Student: Here is the target, a HEPN domain-containing protein from the Terrabacteria group: MATKSGRTTPCNAIMRSGRQRKAMQFYAAASDITDLATDPGDICDAYVTLLVHAGIAAADVLCCASLGEHAQGDNHVEAVALLGKFDADRAKDLRVLLQVKTKAAYSHQRVSVSERVKVRRACDRLIEAIEELVG

And here is the starting minibinder: SMAIRSVEDAVEITKAQIPRLRREIAAVRARGDDGPDSPVHNDLLDKLSKSIKLVPVLKRAVQDLKN

This is the structural model for those sequences.
Amino acid sequence: MATKSGRTTPCNAIMRSGRQRKAMQFYAAASDITDLATDPGDICDAYVTLLVHAGIAAADVLCCASLGEHAQGDNHVEAVALLGKFDADRAKDLRVLLQVKTKAAYSHQRVSVSERVKVRRACDRLIEAIEELVG
Amino acid sequence: SMAIRSVEDAVEITKAQIPRLRREIAAVRARGDDGPDSPVHNDLLDKLSKSIKLVPVLKRAVQDLKN
């Protein structure tokens, strides 16, 4: 199904708030897990997963706030393109997360320390962007 | 999916830490290193409290990933 350029979902304030809550919940869980990890390797996949999904949800919030729509949930190429219409830097951050999402989906493949740092930084910037919307 | 499984694994790891921390605390107390300013005892209590609080947070994250 080639929906990369075609489909978005209109969003209202209720849908935006729900997506923002999800972003913040994933982000908080990622932070909490690192506070308690005895061995970072034990929780590395979960940490990366939580950050990637926090960032994807945050990107949807940004698109909803700026455009009144966001990409459909499985159309990541469209999500990057849509965000890029008004925020190229955050679209670059989203692309970093999506590249790592594919790697983290494979069983037992490890995300490198460098990739983990890049994921954290990209996610941090997306979260900061949605927190500024309220402000 | 692999994403959901990874966070489910984190739930089980965190849950398994709780009885381990309780045993470590019991051992610290048995050797008398549990005074009010004991850094080892206080650190273990902090980790136990945080682990207990983290389990429901991670379980909620699993549910959110499923939706």
């Amino acid at each position: 199904m080639a929906t990369k350029s075609g489909r978005t979902t209109p969003c209202n304030a209720i849908m935006r708030s729900g997506r923002q809550r999800k972003a913040m919940q994933f982000y908080a869980a990622a932070s909490d897990i690192t506070d308690l990890a005895t061995d970072p390797g034990d929780i590395c996949d979960a940490y990366v997963t939580l950050l990637v999904h926090a960032g994807i949800a945050a990107a949807d919030v940004l698109c909803c706030a700026s455009l009144g729509e966001h990409a459909q949930g499985d159309n990541h190429v469209e999500a990057v393109a849509l965000l890029g219409k008004f925020d190229a830097d955050r679209a670059k951050d989203l692309r970093v997360l999506l590249q790592v999402k594919t790697k983290a989906a494979y069983s037992h493949q490890r995300v490198s320390v460098s990739e983990r740092v890049k994921v954290r930084r990209a996610c941090d910037r997306l979260i900061e962007a949605i927190e500024e919307l309220v402000g | 999916s692999m994403a959901i499984r990874s966070v489910e694994d984190a739930v089980e790891i965190t849950k398994a830490q709780i009885p381990r921390l309780r045993r470590e605390i019991a051992a610290v107390r048995a050797r008398g290193d549990d005074g009010p300013d004991s850094p080892v005892h206080n650190d273990l209590l902090d980790k136990l409290s945080k682990s207990i609080k983290l389990v429901p947070v991670l379980k909620r994250a699993v549910q959110d990933l499923k939706n």

Where do they meet?

Tutor: The binder's first helix lies against target Asp42, Asp45, Ala46, Thr49 and Leu50. Its second covers a largely hydrophobic stretch including target Phe26, Ala29, Ile33 and Leu36. All structures and outcomes here are computed, with no binder made or measured.

Student: Is L58F an improvement or a regression?

Tutor: A large predicted regression. Binder Leu58, in the second helix, rests against target Ile33, whereas the mutant cannot be placed reliably. A rigid ring may fit poorly in this setting.

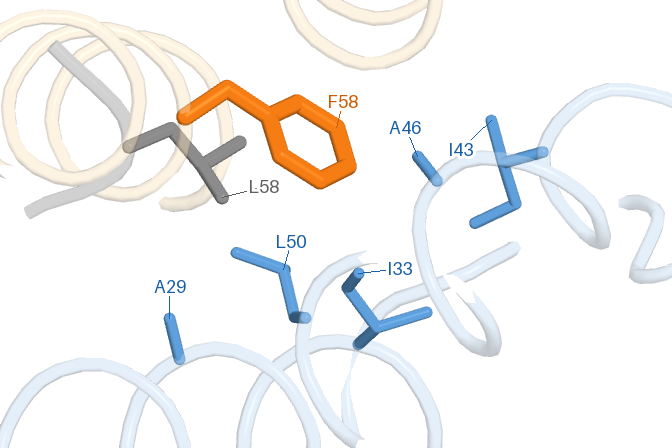
L58F near target Ile33 and Leu50, with the old side chain gray, the new one orange and target residues blue. The close-ups each come from a single predicted structure, whose polar contacts are dashed; the text follows the consensus of the predictions, so the two can differ.

Student: Should V7W with D64N be avoided?

Tutor: Yes, predicted binding drops sharply. Binder Val7 nestles among target Ala46, Thr49 and Leu50, and binder Asp64 meets target Phe26. The mutant's placement is uncertain. Tryptophan may be too bulky, but either mutation could be responsible.

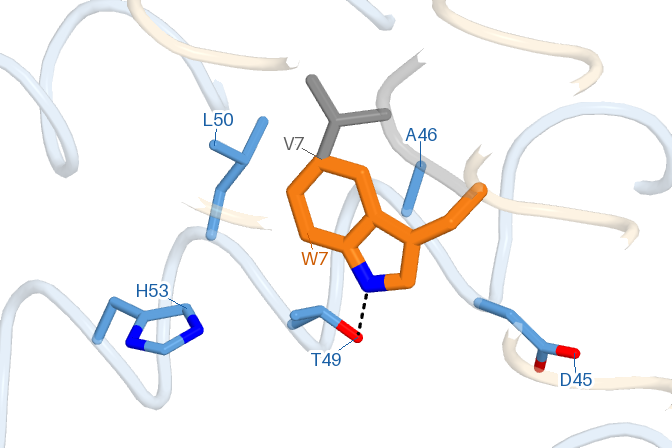
V7W near target Ala46, Thr49 and Leu50.

Student: Is binding impaired by L58Q?

Tutor: Yes, in the prediction. No dependable binding arrangement emerges, perhaps because polar glutamine is a poor partner for target Ile33.

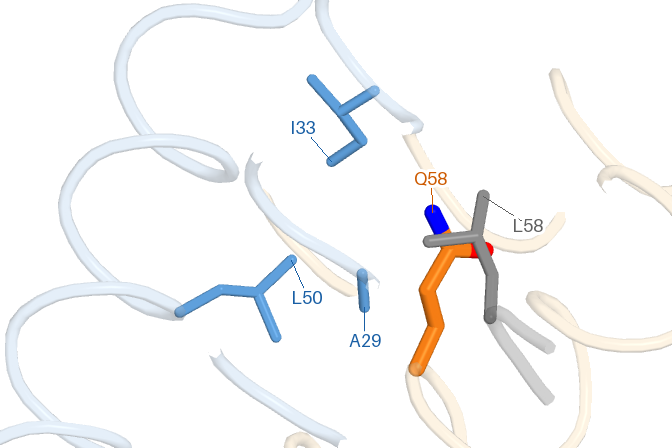
L58Q near target Ala29, Ile33 and Leu50.

Student: Does K47R give better affinity?

Tutor: No, predicted affinity is about equal. This second-helix lysine only grazes target Leu36, and arginine keeps the charge while brushing target Leu36 and Thr38. The starting sequence remains the working design.

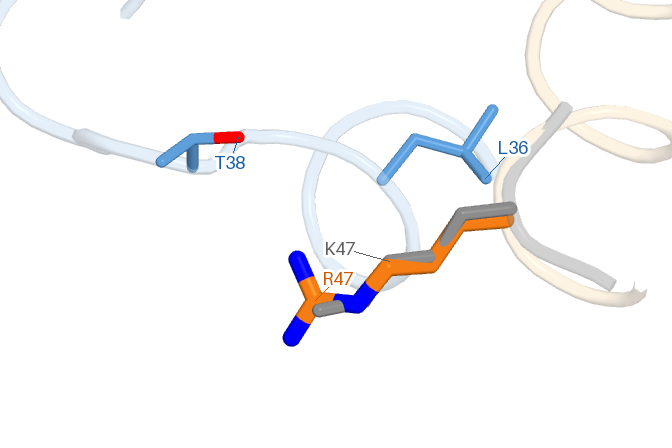
K47R near target Leu36 and Thr38.

Student: How does R60H alter recognition?

Tutor: Modelled recognition is essentially unchanged, and the mutation is not kept. Binder Arg60 skims target Gln25 and histidine makes no lasting contact, so there seems little to lose.

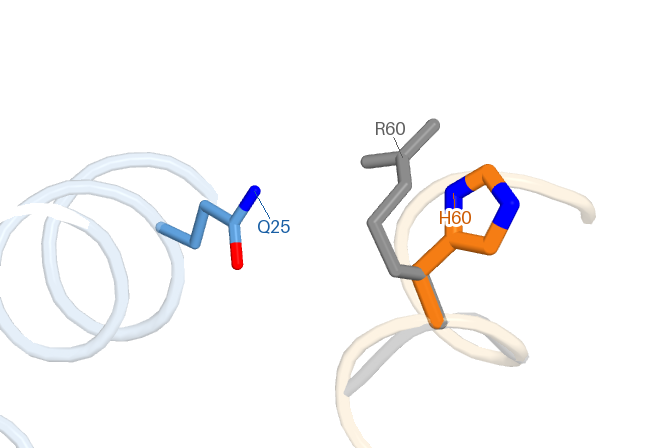
R60H near target Gln25.

Student: Does L65E tend to improve or spoil binding?

Tutor: It is predicted to spoil it. Near the second helix's end, Leu65 touches target Phe26 and His53. Glutamate trades Phe26 for target Thr49, while binder Asp64 also leaves Phe26 and binder Ser6 loses its hydrogen bond to Thr49. That aromatic patch probably prefers a hydrophobic partner.

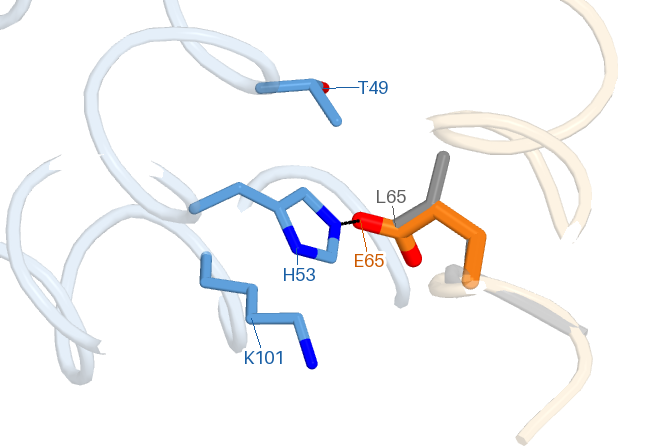
L65E near target Thr49 and His53, with the old binder laid onto the new pose.

Student: Is P19E with L58Y an improvement or a regression?

Tutor: A large predicted improvement, and this becomes the working design. Binder Tyr58 keeps target Ile33 and reaches target Ile43, while binder Ser6 gains hydrogen bonds to the backbone of target Asp45 and Ala46. Binder position 19 has no steady contact either way, but replacing proline may stabilize the first helix. Neither mutation can be credited alone.

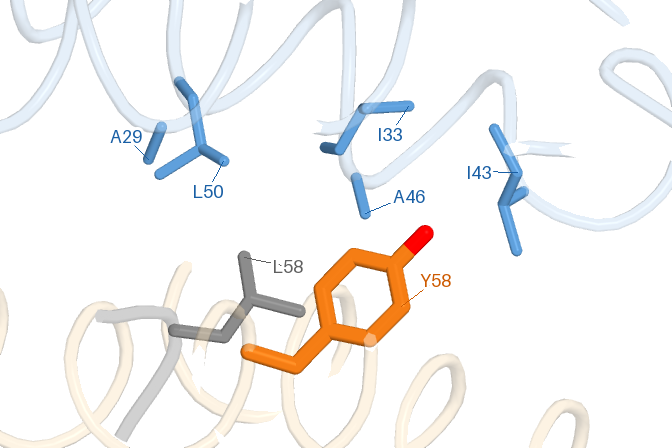
L58Y near target Ile33 and Ile43.

Student: Should M2E be avoided?

Tutor: No, it boosts predicted binding and is carried forward. Both side chains touch target Ala105. Binder Ala10 and Ile13 gain target Ile43, although binder Tyr58 loses it. Glutamate often stabilizes the start of a helix, which might help seat this one.

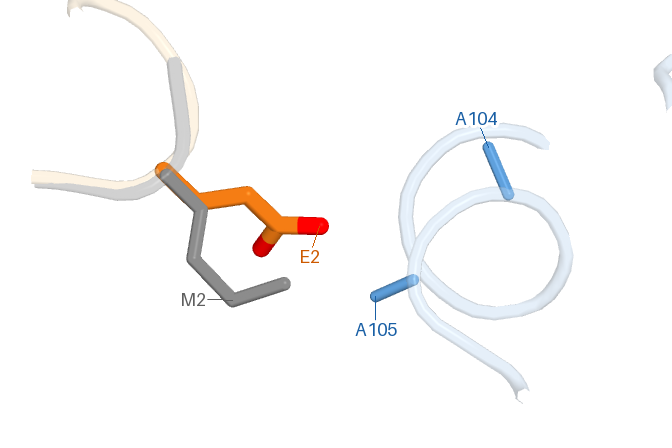
M2E near target Ala104 and Ala105.

Student: Is binding impaired by D64G?

Tutor: No, predicted binding is preserved. Glycine loses target Phe26 but retains the backbone hydrogen bond to target Lys22, suggesting the side chain adds little. The working design keeps Asp64.

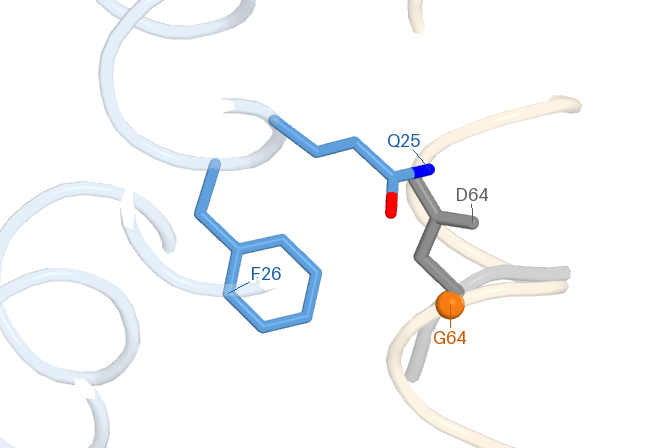
D64G near target Gln25 and Phe26.

Student: Does S6K with Q17E give better affinity?

Tutor: No, expected affinity is about equal, so neither is adopted. Binder Lys6 meets target Asp45 as serine does, while binder Glu17 loses glutamine's hydrogen bond to target Thr38. A gain and a loss might cancel, or both might be negligible.

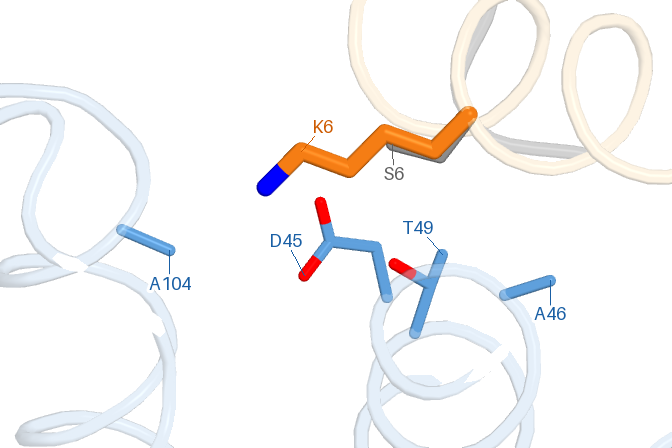
S6K near target Asp45 and Thr49.

Student: How do A10V and L65D together alter recognition?

Tutor: Modelled recognition worsens greatly. Binder Ala10 adjoins target Ile43 and binder Leu65 covers target Phe26 and His53, but the mutant has no trustworthy placement. Valine could crowd the first site, and aspartate could leave the second without hydrophobic cover.

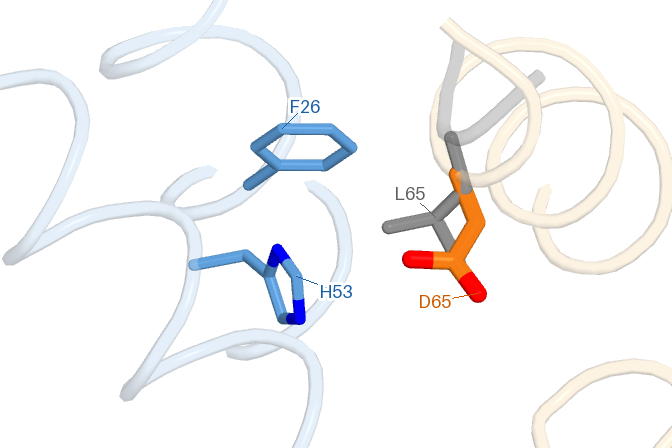
L65D near target Phe26 and His53, with the mutant laid onto the earlier design's pose.

Student: Does A10D with K50R improve or spoil binding?

Tutor: It spoils predicted binding. Binder Asp10 shifts from target Ile43 to target Ala46, hydrogen bonding to its backbone. Binder Arg50 keeps target Leu36 and adds target Thr38 and a hydrogen bond to target Ala37's backbone. However, binder Ile13 also loses Ile43. Placing a charge beside hydrophobic residues may cost more than the new bonds repay.

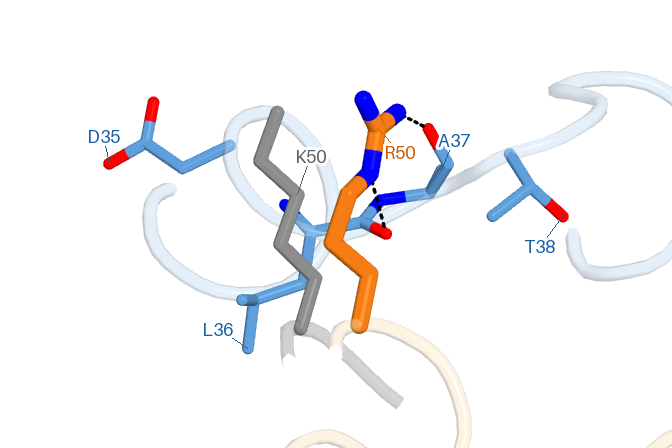
K50R near target Leu36, Ala37 and Thr38.

Student: Is K50A with L54I an improvement or a regression?

Tutor: A large computed regression. Binder Ala50 scarcely reaches target Leu36, which lysine's long chain covers. Binder Ile54 keeps leucine's partners, target Ile33, Leu36 and Ala37, yet binder Ala10 and Ile13 lose target Ile43. Lost reach or altered branching may unsettle the fit.

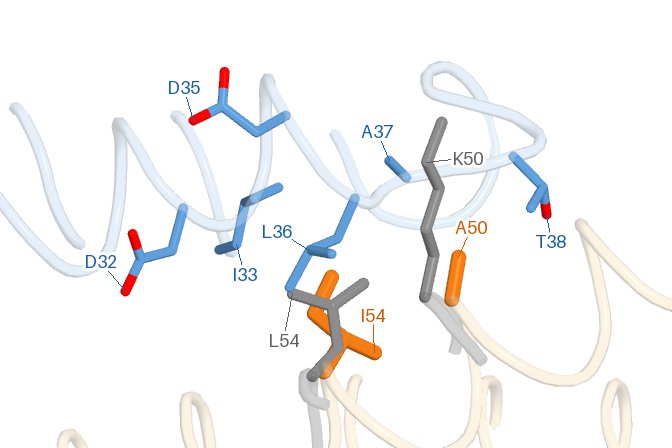
L54I and K50A near target Ile33, Leu36 and Ala37.

Student: Should S6L with Y58F be avoided?

Tutor: Yes, predicted binding falls steeply. Binder position 6 moves from target Asp45 to Thr49, and binder Phe58 keeps target Ile33 while adding Leu50. Binder Ile13 and Leu54 lose target Ile43 and Ala37, respectively. Leucine may suit the acidic surroundings poorly, and phenylalanine already fares badly in the starting design, but their shares are unknown.

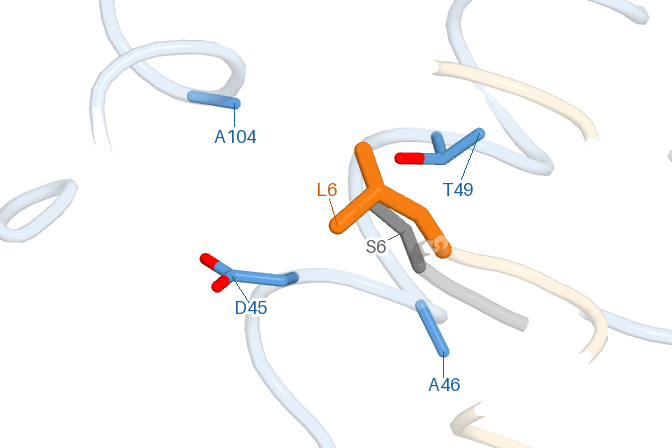
S6L near target Asp45 and Thr49.

Student: Is binding impaired by E2Y with V57H?

Tutor: Yes, severely, in the prediction. Binder Tyr2 keeps target Ala105 and adds a hydrogen bond to target Ala104's backbone. Binder His57 hydrogen bonds to target Asp32 but gives up valine's contact with target Ala29, and binder Ile13 loses target Ile43. Losing hydrophobic contact, or the glutamate, may outweigh those bonds.

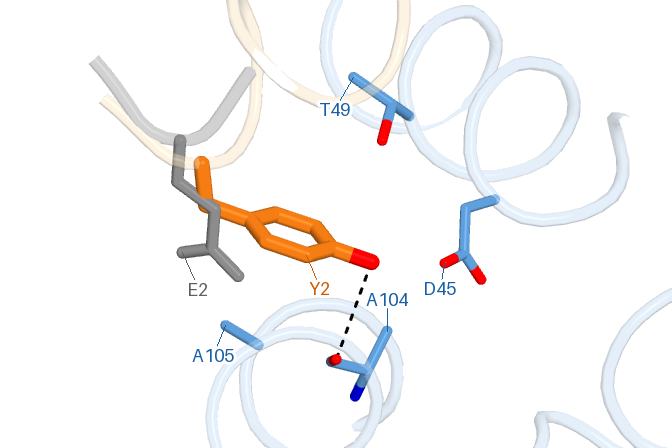
E2Y near target Ala104 and Ala105.

Student: Does S6K with Y58L give better affinity?

Tutor: Yes, predicted affinity is better, and both are kept. Binder Lys6 stays against target Asp45, where its positive charge plausibly helps, and restored Leu58 meets target Ile33 as tyrosine does. Binder Val7 regains target Ala46, while binder Gln17 settles against target Thr38 and binder Ser51 hydrogen bonds to it. The gain belongs to the pair.

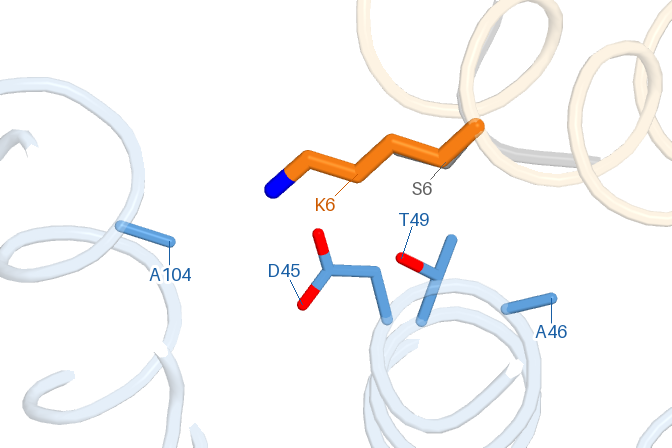
S6K near target Asp45 and Ala46.

Student: Which design is best overall?

Tutor: This one, carrying M2E, S6K and P19E: SEAIRKVEDAVEITKAQIERLRREIAAVRARGDDGPDSPVHNDLLDKLSKSIKLVPVLKRAVQDLKN

Its interface is confidently modelled, and it is predicted to bind far better than the start.

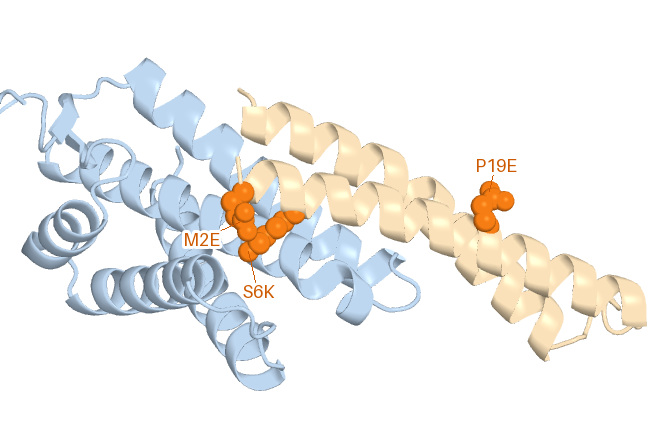
The final complex, with the target pale blue, the binder pale orange and the side chains changed by M2E, S6K and P19E as orange spheres.

Student: What does this target want from a binder?

Tutor: The predictions favor closely fitting aliphatic side chains on both helices. On the first, Val7 meets target Ala46 and Leu50, while small Ala10 and Ile13 meet target Ile43, a contact several poorer mutants lose. On the second, Leu54, Val57 and Leu58 cover target Ala29, Ile33 and Leu36, and Leu65 covers target Phe26 and His53.

Around that core, the favored binder has Lys6 beside target Asp45, long Lys50 over target Leu36, and polar Gln17 and Ser51 at target Thr38. Its Glu2 and Glu19 may support the first helix, while its positions 47, 60 and 64 tolerate the mutations tried.

The predictions disfavor acidic residues at binder position 65 and phenylalanine or glutamine at 58, although tyrosine can be accommodated there. Paired mutants suggest, less certainly, avoiding larger residues at binder positions 7, 10 and 57, leucine at 6, and shortening 50 while changing the branching at 54. Extra hydrogen bonds are not expected to make up for a disturbed hydrophobic fit.